A nanobody against a Rieske domain-containing protein

The starting design is a nanobody whose three binding loops, the CDRs, join part of its framework in resting against loops and strands of a Rieske domain-containing protein from Bacteroidota. All structures and binding effects here are inferred by computation rather than observed.

The target: MNKNSHLILFIILLNLCCNKDEFNFPDTNVNFFIYPNNPSSEGLHFPGGTLNIEGGVNGIIIFHDYLDNYIAYDRACTNNPLLSCEQVNLDTESVNILKCNCCPSNYLIFDGSVVNGPAQNSLKRYNTSFDGIVLRIFN

The starting binder: QVQLQESGGGLVQAGGSLRLSCKASGIIVSDTIMTWYRQAPGKERELVALIQPGGTTLTVDSVKGRFTISRDNVQNTVYLEMNNLKPEDTAVYYCNAIDLERREEYWGQGTQVTVSS

Modelled complex:
């Protein structure tokens, strides 16, 4: 990616996160510490797995991706994020899809992008940092 | 060394068909998550289709019914069969691989598809 557009631009997506895609998404404070290797985090033990935690607007889903990174999204479907039923879950039938409970929207888990509307914006992604033991999820 | 080489792009009239190929070396496509992305001028790169090691596929709604991802394990090649092409399908198409064993991601150089009205 060209550095001269990074910062004020487009740029900045240094963490490949589309944070600029959230419009009218409710504000919330997120600062959680997770131990991905503990028994309570079984869903995060292997690449491809997920763990749901409370927090954010409508819950947080953590994905242990195939590159050994952890990605965290707010589970609020961006079609109407203030409705409690507008919550995404990992789809049991479709590969790598997060599906909204109450509308047809679904999203690619790899980057939170919309696969099928009516939602028009990617999932809200939180920052993550991992030191080998503790995963921090924050905004 | 892993290499992904796309081919099969070109100029085609609206309503026409193309088949893109992604020849892989250094990985085995049947053990890899293989994905086609595309990027039109001035737009962000977007998912088109993927195929999992077990053979399960995903195709985005905007091209569903027109595009089909498949693979040939003998040729170690992944295809994107594109039918009923529209001008809005004009883009550079990229092959992507996620090697589950090495936990590494690879990209091809891209192949241009141009659909004229």
């Amino acid at each position: 990616m060209n550095k001269n557009s990074h910062l004020i631009l487009f740029i900045i997506l240094l963490n490949l996160c589309c944070n600029k895609d959230e419009f009218n998404f409710p504000d919330t404070n997120v600062n959680f510490f997770i131990y991905p290797n503990n028994p309570s985090s079984e869903g995060l033990h292997f690449p491809g797995g997920t763990l749901n935690i409370e927090g954010g607007v409508n819950g947080i889903i953590i994905f242990h991706d195939y590159l050994d990174n952890y990605i965290a999204y707010d589970r609020a479907c961006t079609n109407n994020p203030l409705l409690s039923c507008e919550q995404v879950n990992l789809d049991t039938e479709s590969v790598n899809i997060l599906k909204c409970n109450c509308c047809p929207s679904n999203y690619l888990i790899f980057d939170g992008s919309v696969v099928n509307g009516p939602a028009q914006n990617s999932l809200k992604r939180y920052n993550t940092s991992f030191d080998g033991i503790v995963l921090r999820i924050f905004n | 060394q892993v290499q992904l080489q796309e081919s099969g792009g070109g100029l085609v009239q609206a309503g026409g068909s193309l088949r893109l190929s992604c020849k892989a070396s250094g990985i085995i496509v049947s053990d890899t998550i293989m994905t086609w992305y595309r990027q039109a001028p001035g737009k962000e790169r977007e998912l088109v289709a993927l195929i999992q090691p077990g053979g399960t596929t995903l195709t985005v709604d905007s091209v569903k019914g027109r595009f089909t991802i498949s693979r040939d394990n003998v040729q170690n090649t992944v295809y994107l069969e594109m039918n009923n092409l529209k001008p809005e399908d004009t883009a550079v198409y990229y092959c992507n691989a996620i090697d589950l064993e090495r936990r590494e991601e690879y990209w091809g150089q891209g192949t241009q598809v141009t659909v004229s009205s």

Numbering runs sequentially along each chain, without an antibody scheme. The binder's CDR1 sets Ile33 against target Tyr66 and Phe110. In CDR2, Leu50 meets target Leu108 and Phe110, Gln52 meets Val95, and Leu58 meets Ile97. In CDR3, Leu100 lies on target Tyr66 and Glu105 on Leu67, while Arg103 touches Pro47 and forms a salt bridge with Asp68. Framework Leu47 and Asp61 reach target Leu108 and Asn116. Each mutation is made in the binder, starting from the best design so far, the incumbent.

How does Glu104→Arg, in CDR3, affect the bound state? Its predicted stability is essentially unaltered. Either side chain only grazes target Leu67, so reversing the charge probably has little to act on. The starting design stays.

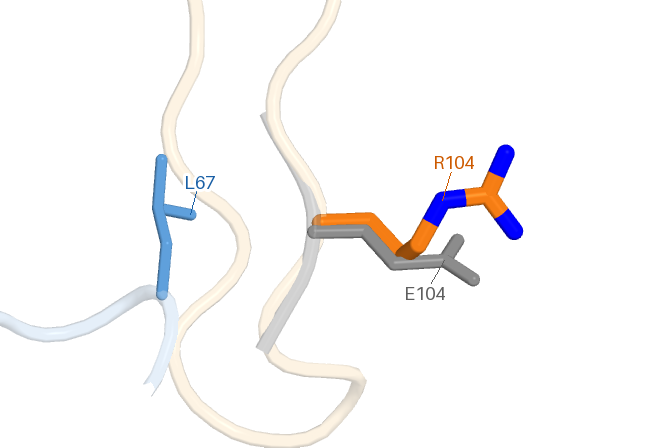
Glu104→Arg beside target Leu67, with the old side chain gray, the new one orange and target residues blue. The close-ups each come from a single predicted structure, whose polar contacts are dashed; the text follows the consensus of the predictions, so the two can differ.

Which way does binding move with Ile98→Arg, also in CDR3? Upward, by prediction, and this becomes the incumbent. Isoleucine only brushed target Tyr66 and Leu67, whereas arginine lies against Phe110. Framework Tyr37 gains a hydrogen bond to target Asp111, Leu47 reaches Ser113, and Arg103 exchanges Pro47 for Leu67, though Ile33 loses Tyr66. A long, positive side chain plausibly suits this aromatic and acidic neighbourhood.

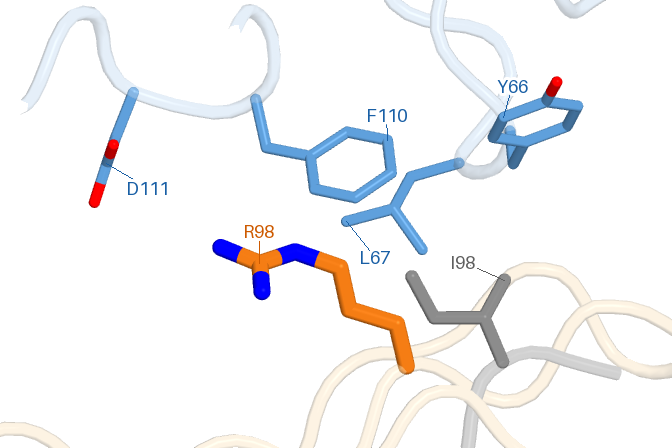
Ile98→Arg with target Tyr66, Leu67, Phe110 and Asp111.

Does Leu58→His weaken binding? Yes, it is predicted to. This CDR2 leucine nestles against target Ile97 and Val115, and with histidine no reliable bound arrangement emerges. A polar ring is probably a poor partner for these aliphatic side chains, so leucine stays.

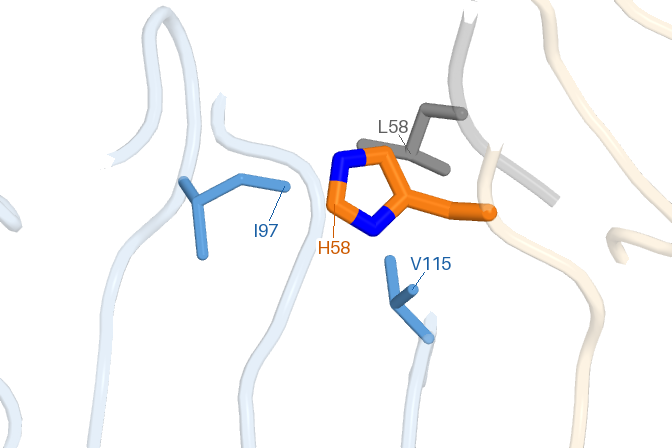
Leu58→His with target Ile97 and Val115.

Should Ile33→Leu bind worse than the incumbent? Yes, far worse in the prediction, and we discard it. Isoleucine in CDR1 presses on target Phe110, while the leucine design cannot be placed with confidence. The two are equally large and similarly hydrophobic, which suggests that the position of the branch matters.

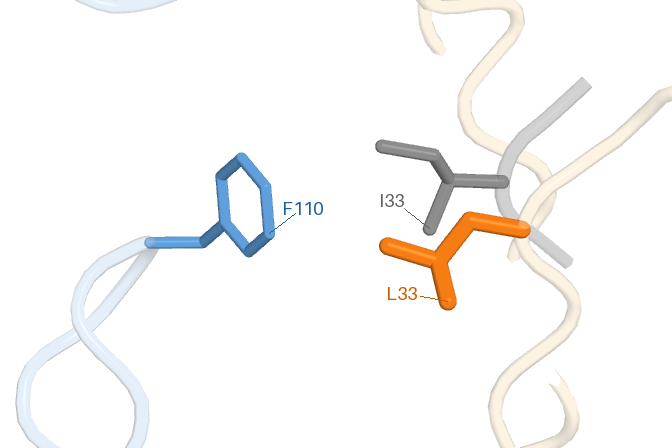
Ile33→Leu with target Phe110.

Does Thr59→Ser + Leu100→Gly + Arg103→Leu weaken or strengthen binding? It greatly weakens predicted binding, leaving no dependable model of the complex, and is dropped. Thr59 in CDR2 only skimmed target Val115, but Leu100 covered Tyr66, and Arg103 lay along Tyr66, Leu67 and Asp68, pairing with the last. Losing that charge and packing could be costly, though we cannot apportion blame.

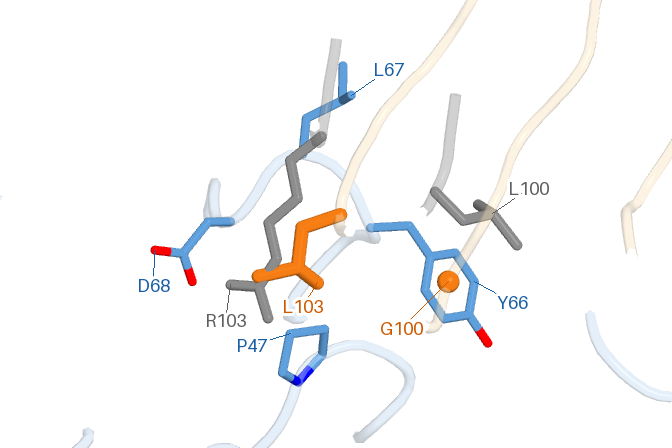
Arg103→Leu + Leu100→Gly with target Pro47, Tyr66, Leu67 and Asp68.

Is Thr57→Ile + Leu58→Ile + Arg103→Lys predicted to improve on the incumbent? Yes, by a large margin, and all three carry forward. CDR2 position 57 has no lasting contact before or after. Ile58 keeps target Val115 but releases Ile97. Lys103 retains the Asp68 salt bridge and Leu67 contact, and hydrogen-bonds to the Tyr66 backbone where arginine had rested against that residue. Elsewhere, Gln52 gains a hydrogen bond to target Asn96 and Arg98 meets Leu67, while Leu100 slips from Tyr66. Lysine's compact charged tip may fit well, but no single mutation can claim the gain.

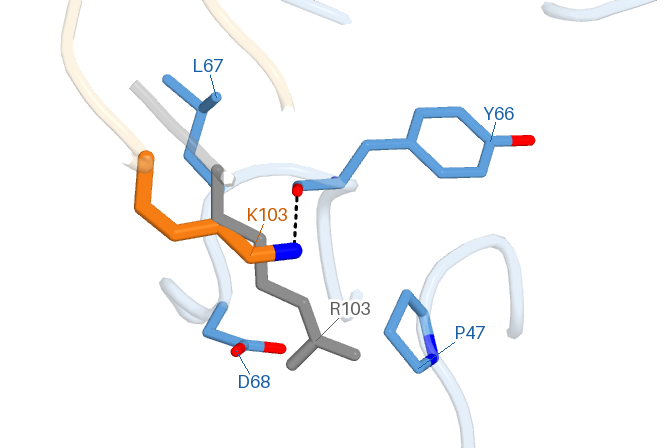
Arg103→Lys with target Pro47, Tyr66, Leu67 and Asp68.

What does Thr56→Asp do to the bound state? The modelled stability is about the same, so the incumbent holds. This CDR2 threonine has no consistent partner, and aspartate merely brushes target Val95, apparently too peripheral a contact to matter.

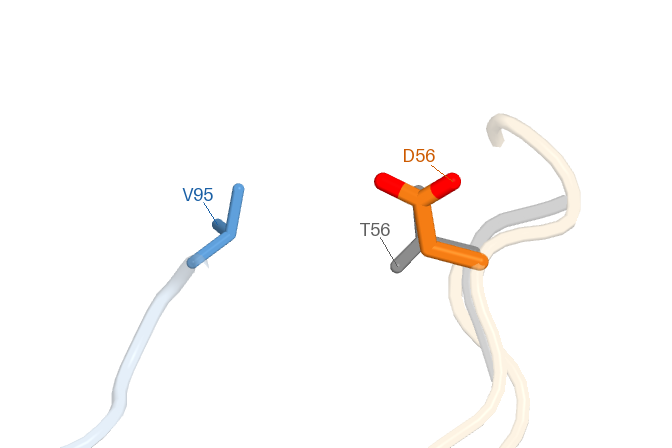
Thr56→Asp with target Val95.

In which direction does Lys103→Tyr take binding? Sharply downward, the prediction says, and lysine stays. Its links to the target's Tyr66 backbone, Leu67 and Asp68 give way to an uncertain placement. Tyrosine cannot form the salt bridge that arginine and lysine both offer, so this site seems to want a flexible positive side chain.

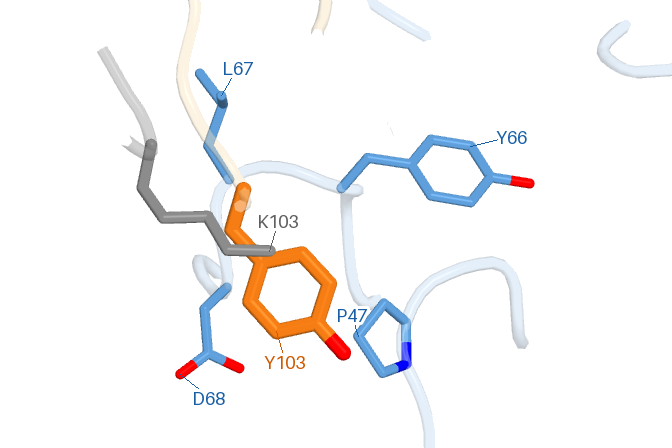
Lys103→Tyr with target Pro47, Tyr66, Leu67 and Asp68.

Does Glu104→Phe weaken binding? Yes, computed binding falls, and glutamate is retained. Phenylalanine makes the same glancing contact with target Leu67, so the contacts do not explain the decline.

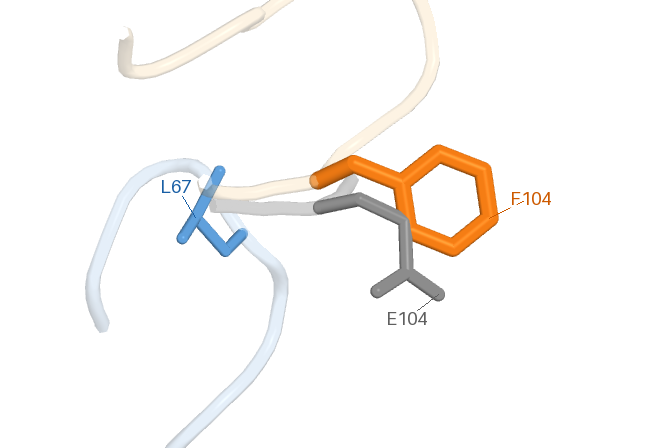
Glu104→Phe with target Leu67.

Should we expect Gln52→Met to bind worse than the incumbent? No, it is predicted to bind better, and it takes over. The CDR2 residue gives up its hydrogen bond to target Asn96 and settles on Phe110. A flexible, nonpolar side chain against that ring may be worth more than a polar bond for which water can compete.

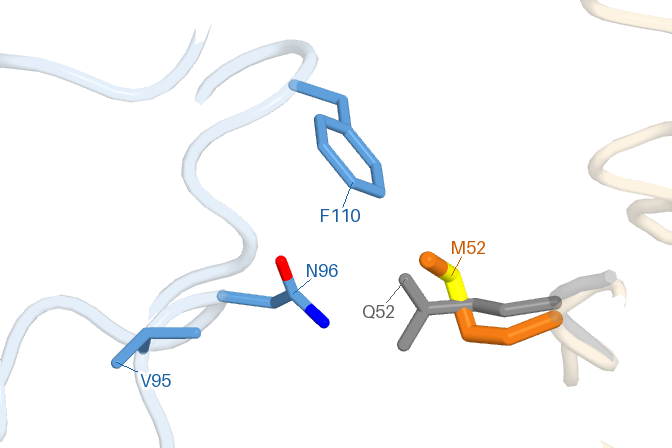
Gln52→Met with target Val95, Asn96 and Phe110.

Does Leu100→Met weaken or strengthen binding? Neither: predicted binding is steady, and leucine stays. It sits only loosely by target Tyr66 and Leu67, and methionine leans more firmly on Tyr66. An added contact need not bring an advantage.

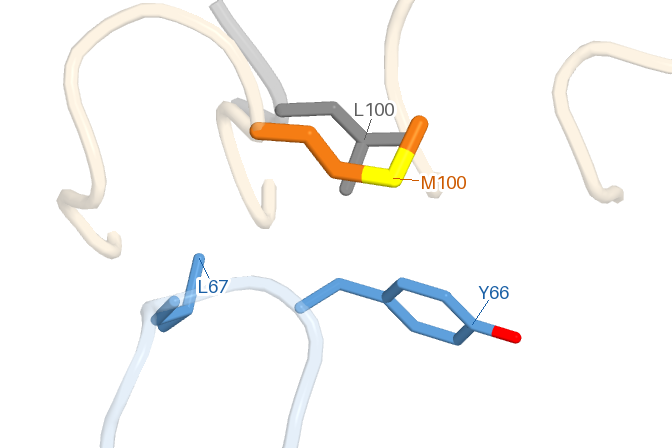
Leu100→Met with target Tyr66 and Leu67.

Is Leu50→Tyr + Arg98→Tyr + Asp99→Tyr an improvement? No, it is a large predicted step backward, with no trustworthy bound structure, and we set it aside. In the incumbent, Leu50 contacts target Leu108 and Phe110, Arg98 touches Leu67 and now pairs with Asp111, and CDR3 Asp99 grazes Leu67. Crowding and the lost positive charge are both plausible causes, but this design cannot separate them.

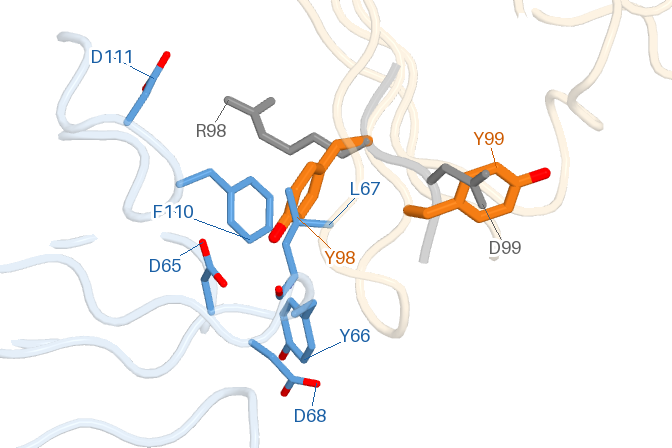
Arg98→Tyr + Asp99→Tyr, laid onto the earlier design's pose, with target Asp65, Tyr66, Leu67, Asp68, Phe110 and Asp111.

How does the bound state respond to Glu101→Pro? It is predicted to be about as stable, and the incumbent remains. Neither residue engages the target consistently, and CDR3 appears to tolerate proline's backbone restraint here.

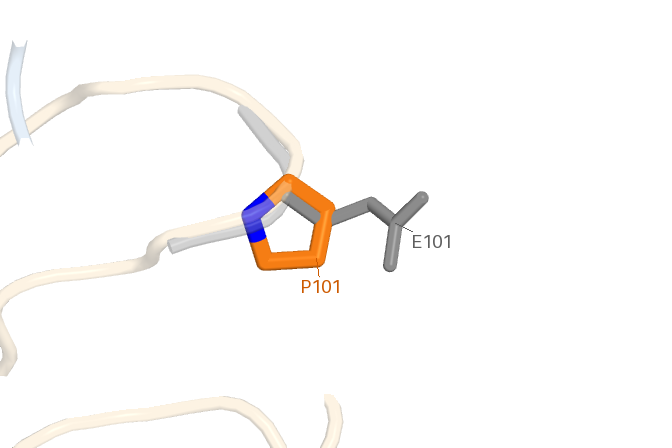
Glu101→Pro, with no target residue near enough to draw.

Which way does Thr32→Ser shift binding? There is no clear predicted shift, so threonine stays. Neither CDR1 residue holds a contact with the target. Arg98's salt bridge to target Asp111 disappears, however, which cautions us against treating that bond as indispensable.

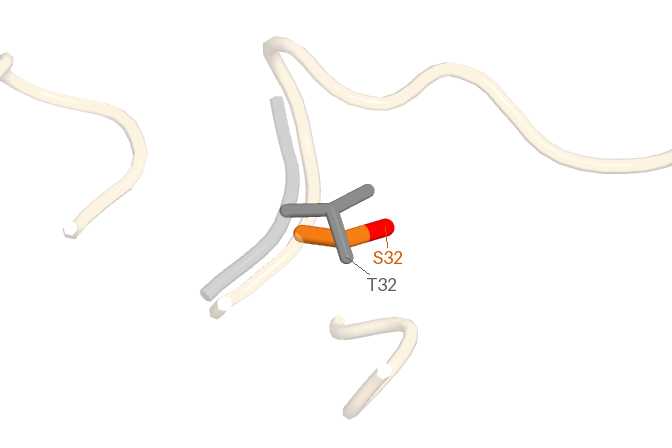
Thr32→Ser, with no target residue near enough to draw.

Does Arg98→Trp weaken binding? Yes, severely in the prediction, and arginine is kept. Arginine bridges target Leu67 and Asp111, whereas the tryptophan design finds no convincing placement. Since uncharged isoleucine did allow a bound arrangement, the ring's bulk may matter alongside the lost charge.

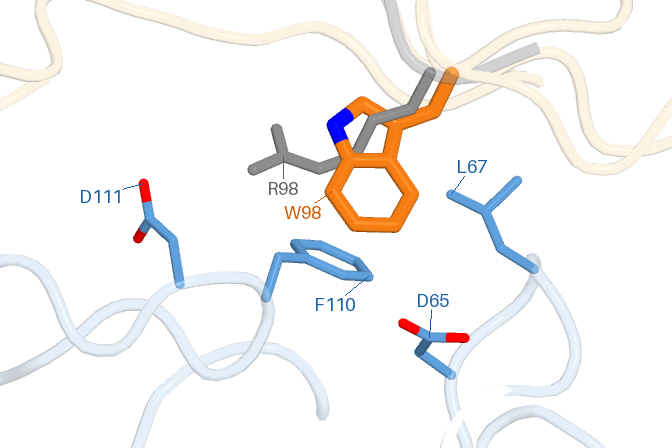
Arg98→Trp with target Asp65, Leu67, Phe110 and Asp111.

Should Ile58→Phe bind worse than the incumbent? Yes, it is expected to be much worse, and is rejected. The ring meets target Ile97 instead of Val115, and the framework loses Tyr37's packing on target Asp111, Leu47's on Ser113, and Asp61's backbone hydrogen bond with Val115. It may be propping the surfaces apart. Like histidine, it suggests that rings fit poorly here.

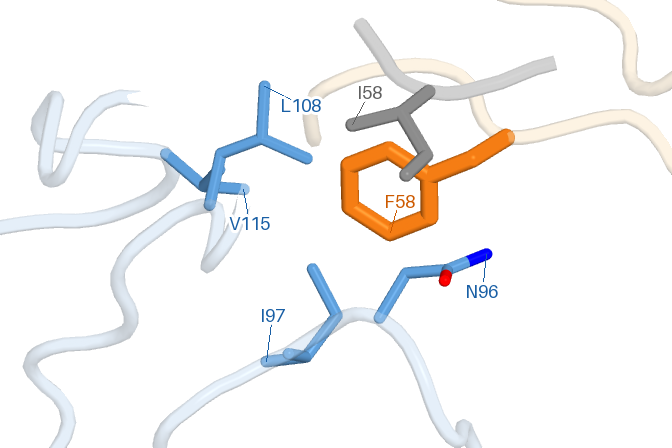
Ile58→Phe with target Asn96, Ile97, Leu108 and Val115.

Does Leu50→Val weaken or strengthen binding? Neither, as computed, so leucine stays. The shorter valine keeps target Leu108 but no longer reaches Phe110, perhaps affordably because the binder's Ile33 and Met52 also lie on that ring.

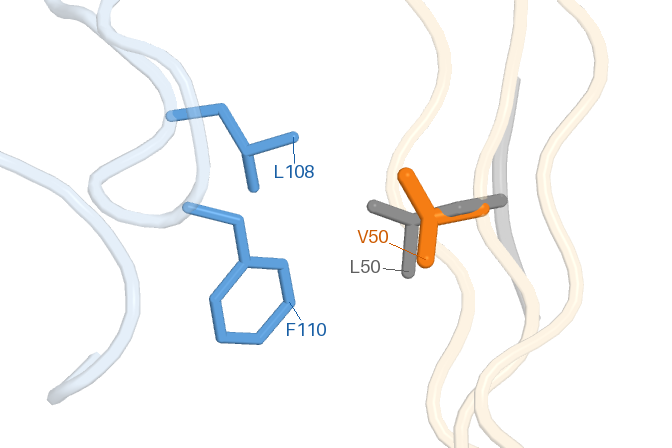
Leu50→Val with target Leu108 and Phe110.

The best design overall carries Gln52→Met + Thr57→Ile + Leu58→Ile + Ile98→Arg + Arg103→Lys. It is predicted to bind far better than the start, through a confidently modelled interface.

Its sequence: QVQLQESGGGLVQAGGSLRLSCKASGIIVSDTIMTWYRQAPGKERELVALIMPGGTIITVDSVKGRFTISRDNVQNTVYLEMNNLKPEDTAVYYCNARDLERKEEYWGQGTQVTVSS

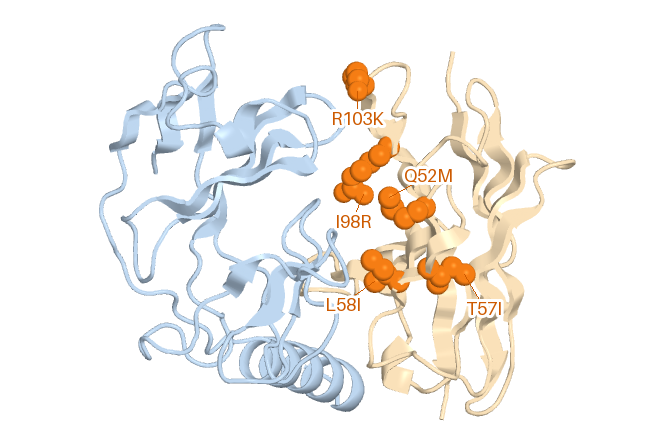
The final complex, target pale blue and binder pale orange, with side chains that differ from the start as orange spheres.

What, then, does this target want? The predictions favor nonpolar side chains of the right shape over its hydrophobic surface: binder Ile33 and Met52 on target Phe110, leucine or valine at 50 on Leu108, and Ile58 with framework Val60 on Val115. The framework also holds the target's loop, with Tyr37 hydrogen-bonded to Asp111, Leu47 against Leu108 and Ser113, and Asp61 bonded to the Val115 backbone beside Asn116.

In CDR3 they favor long, positive side chains flanking target Leu67: Arg98 toward Asp111, and Lys103 at the Tyr66 backbone, although its salt bridge with Asp68 is not evident in the final model. They disfavor rings at binder positions 58, 98, 103 and 104, and even leucine at 33. The substitutions tried alone at 32, 56, 100 and 101 make little predicted difference.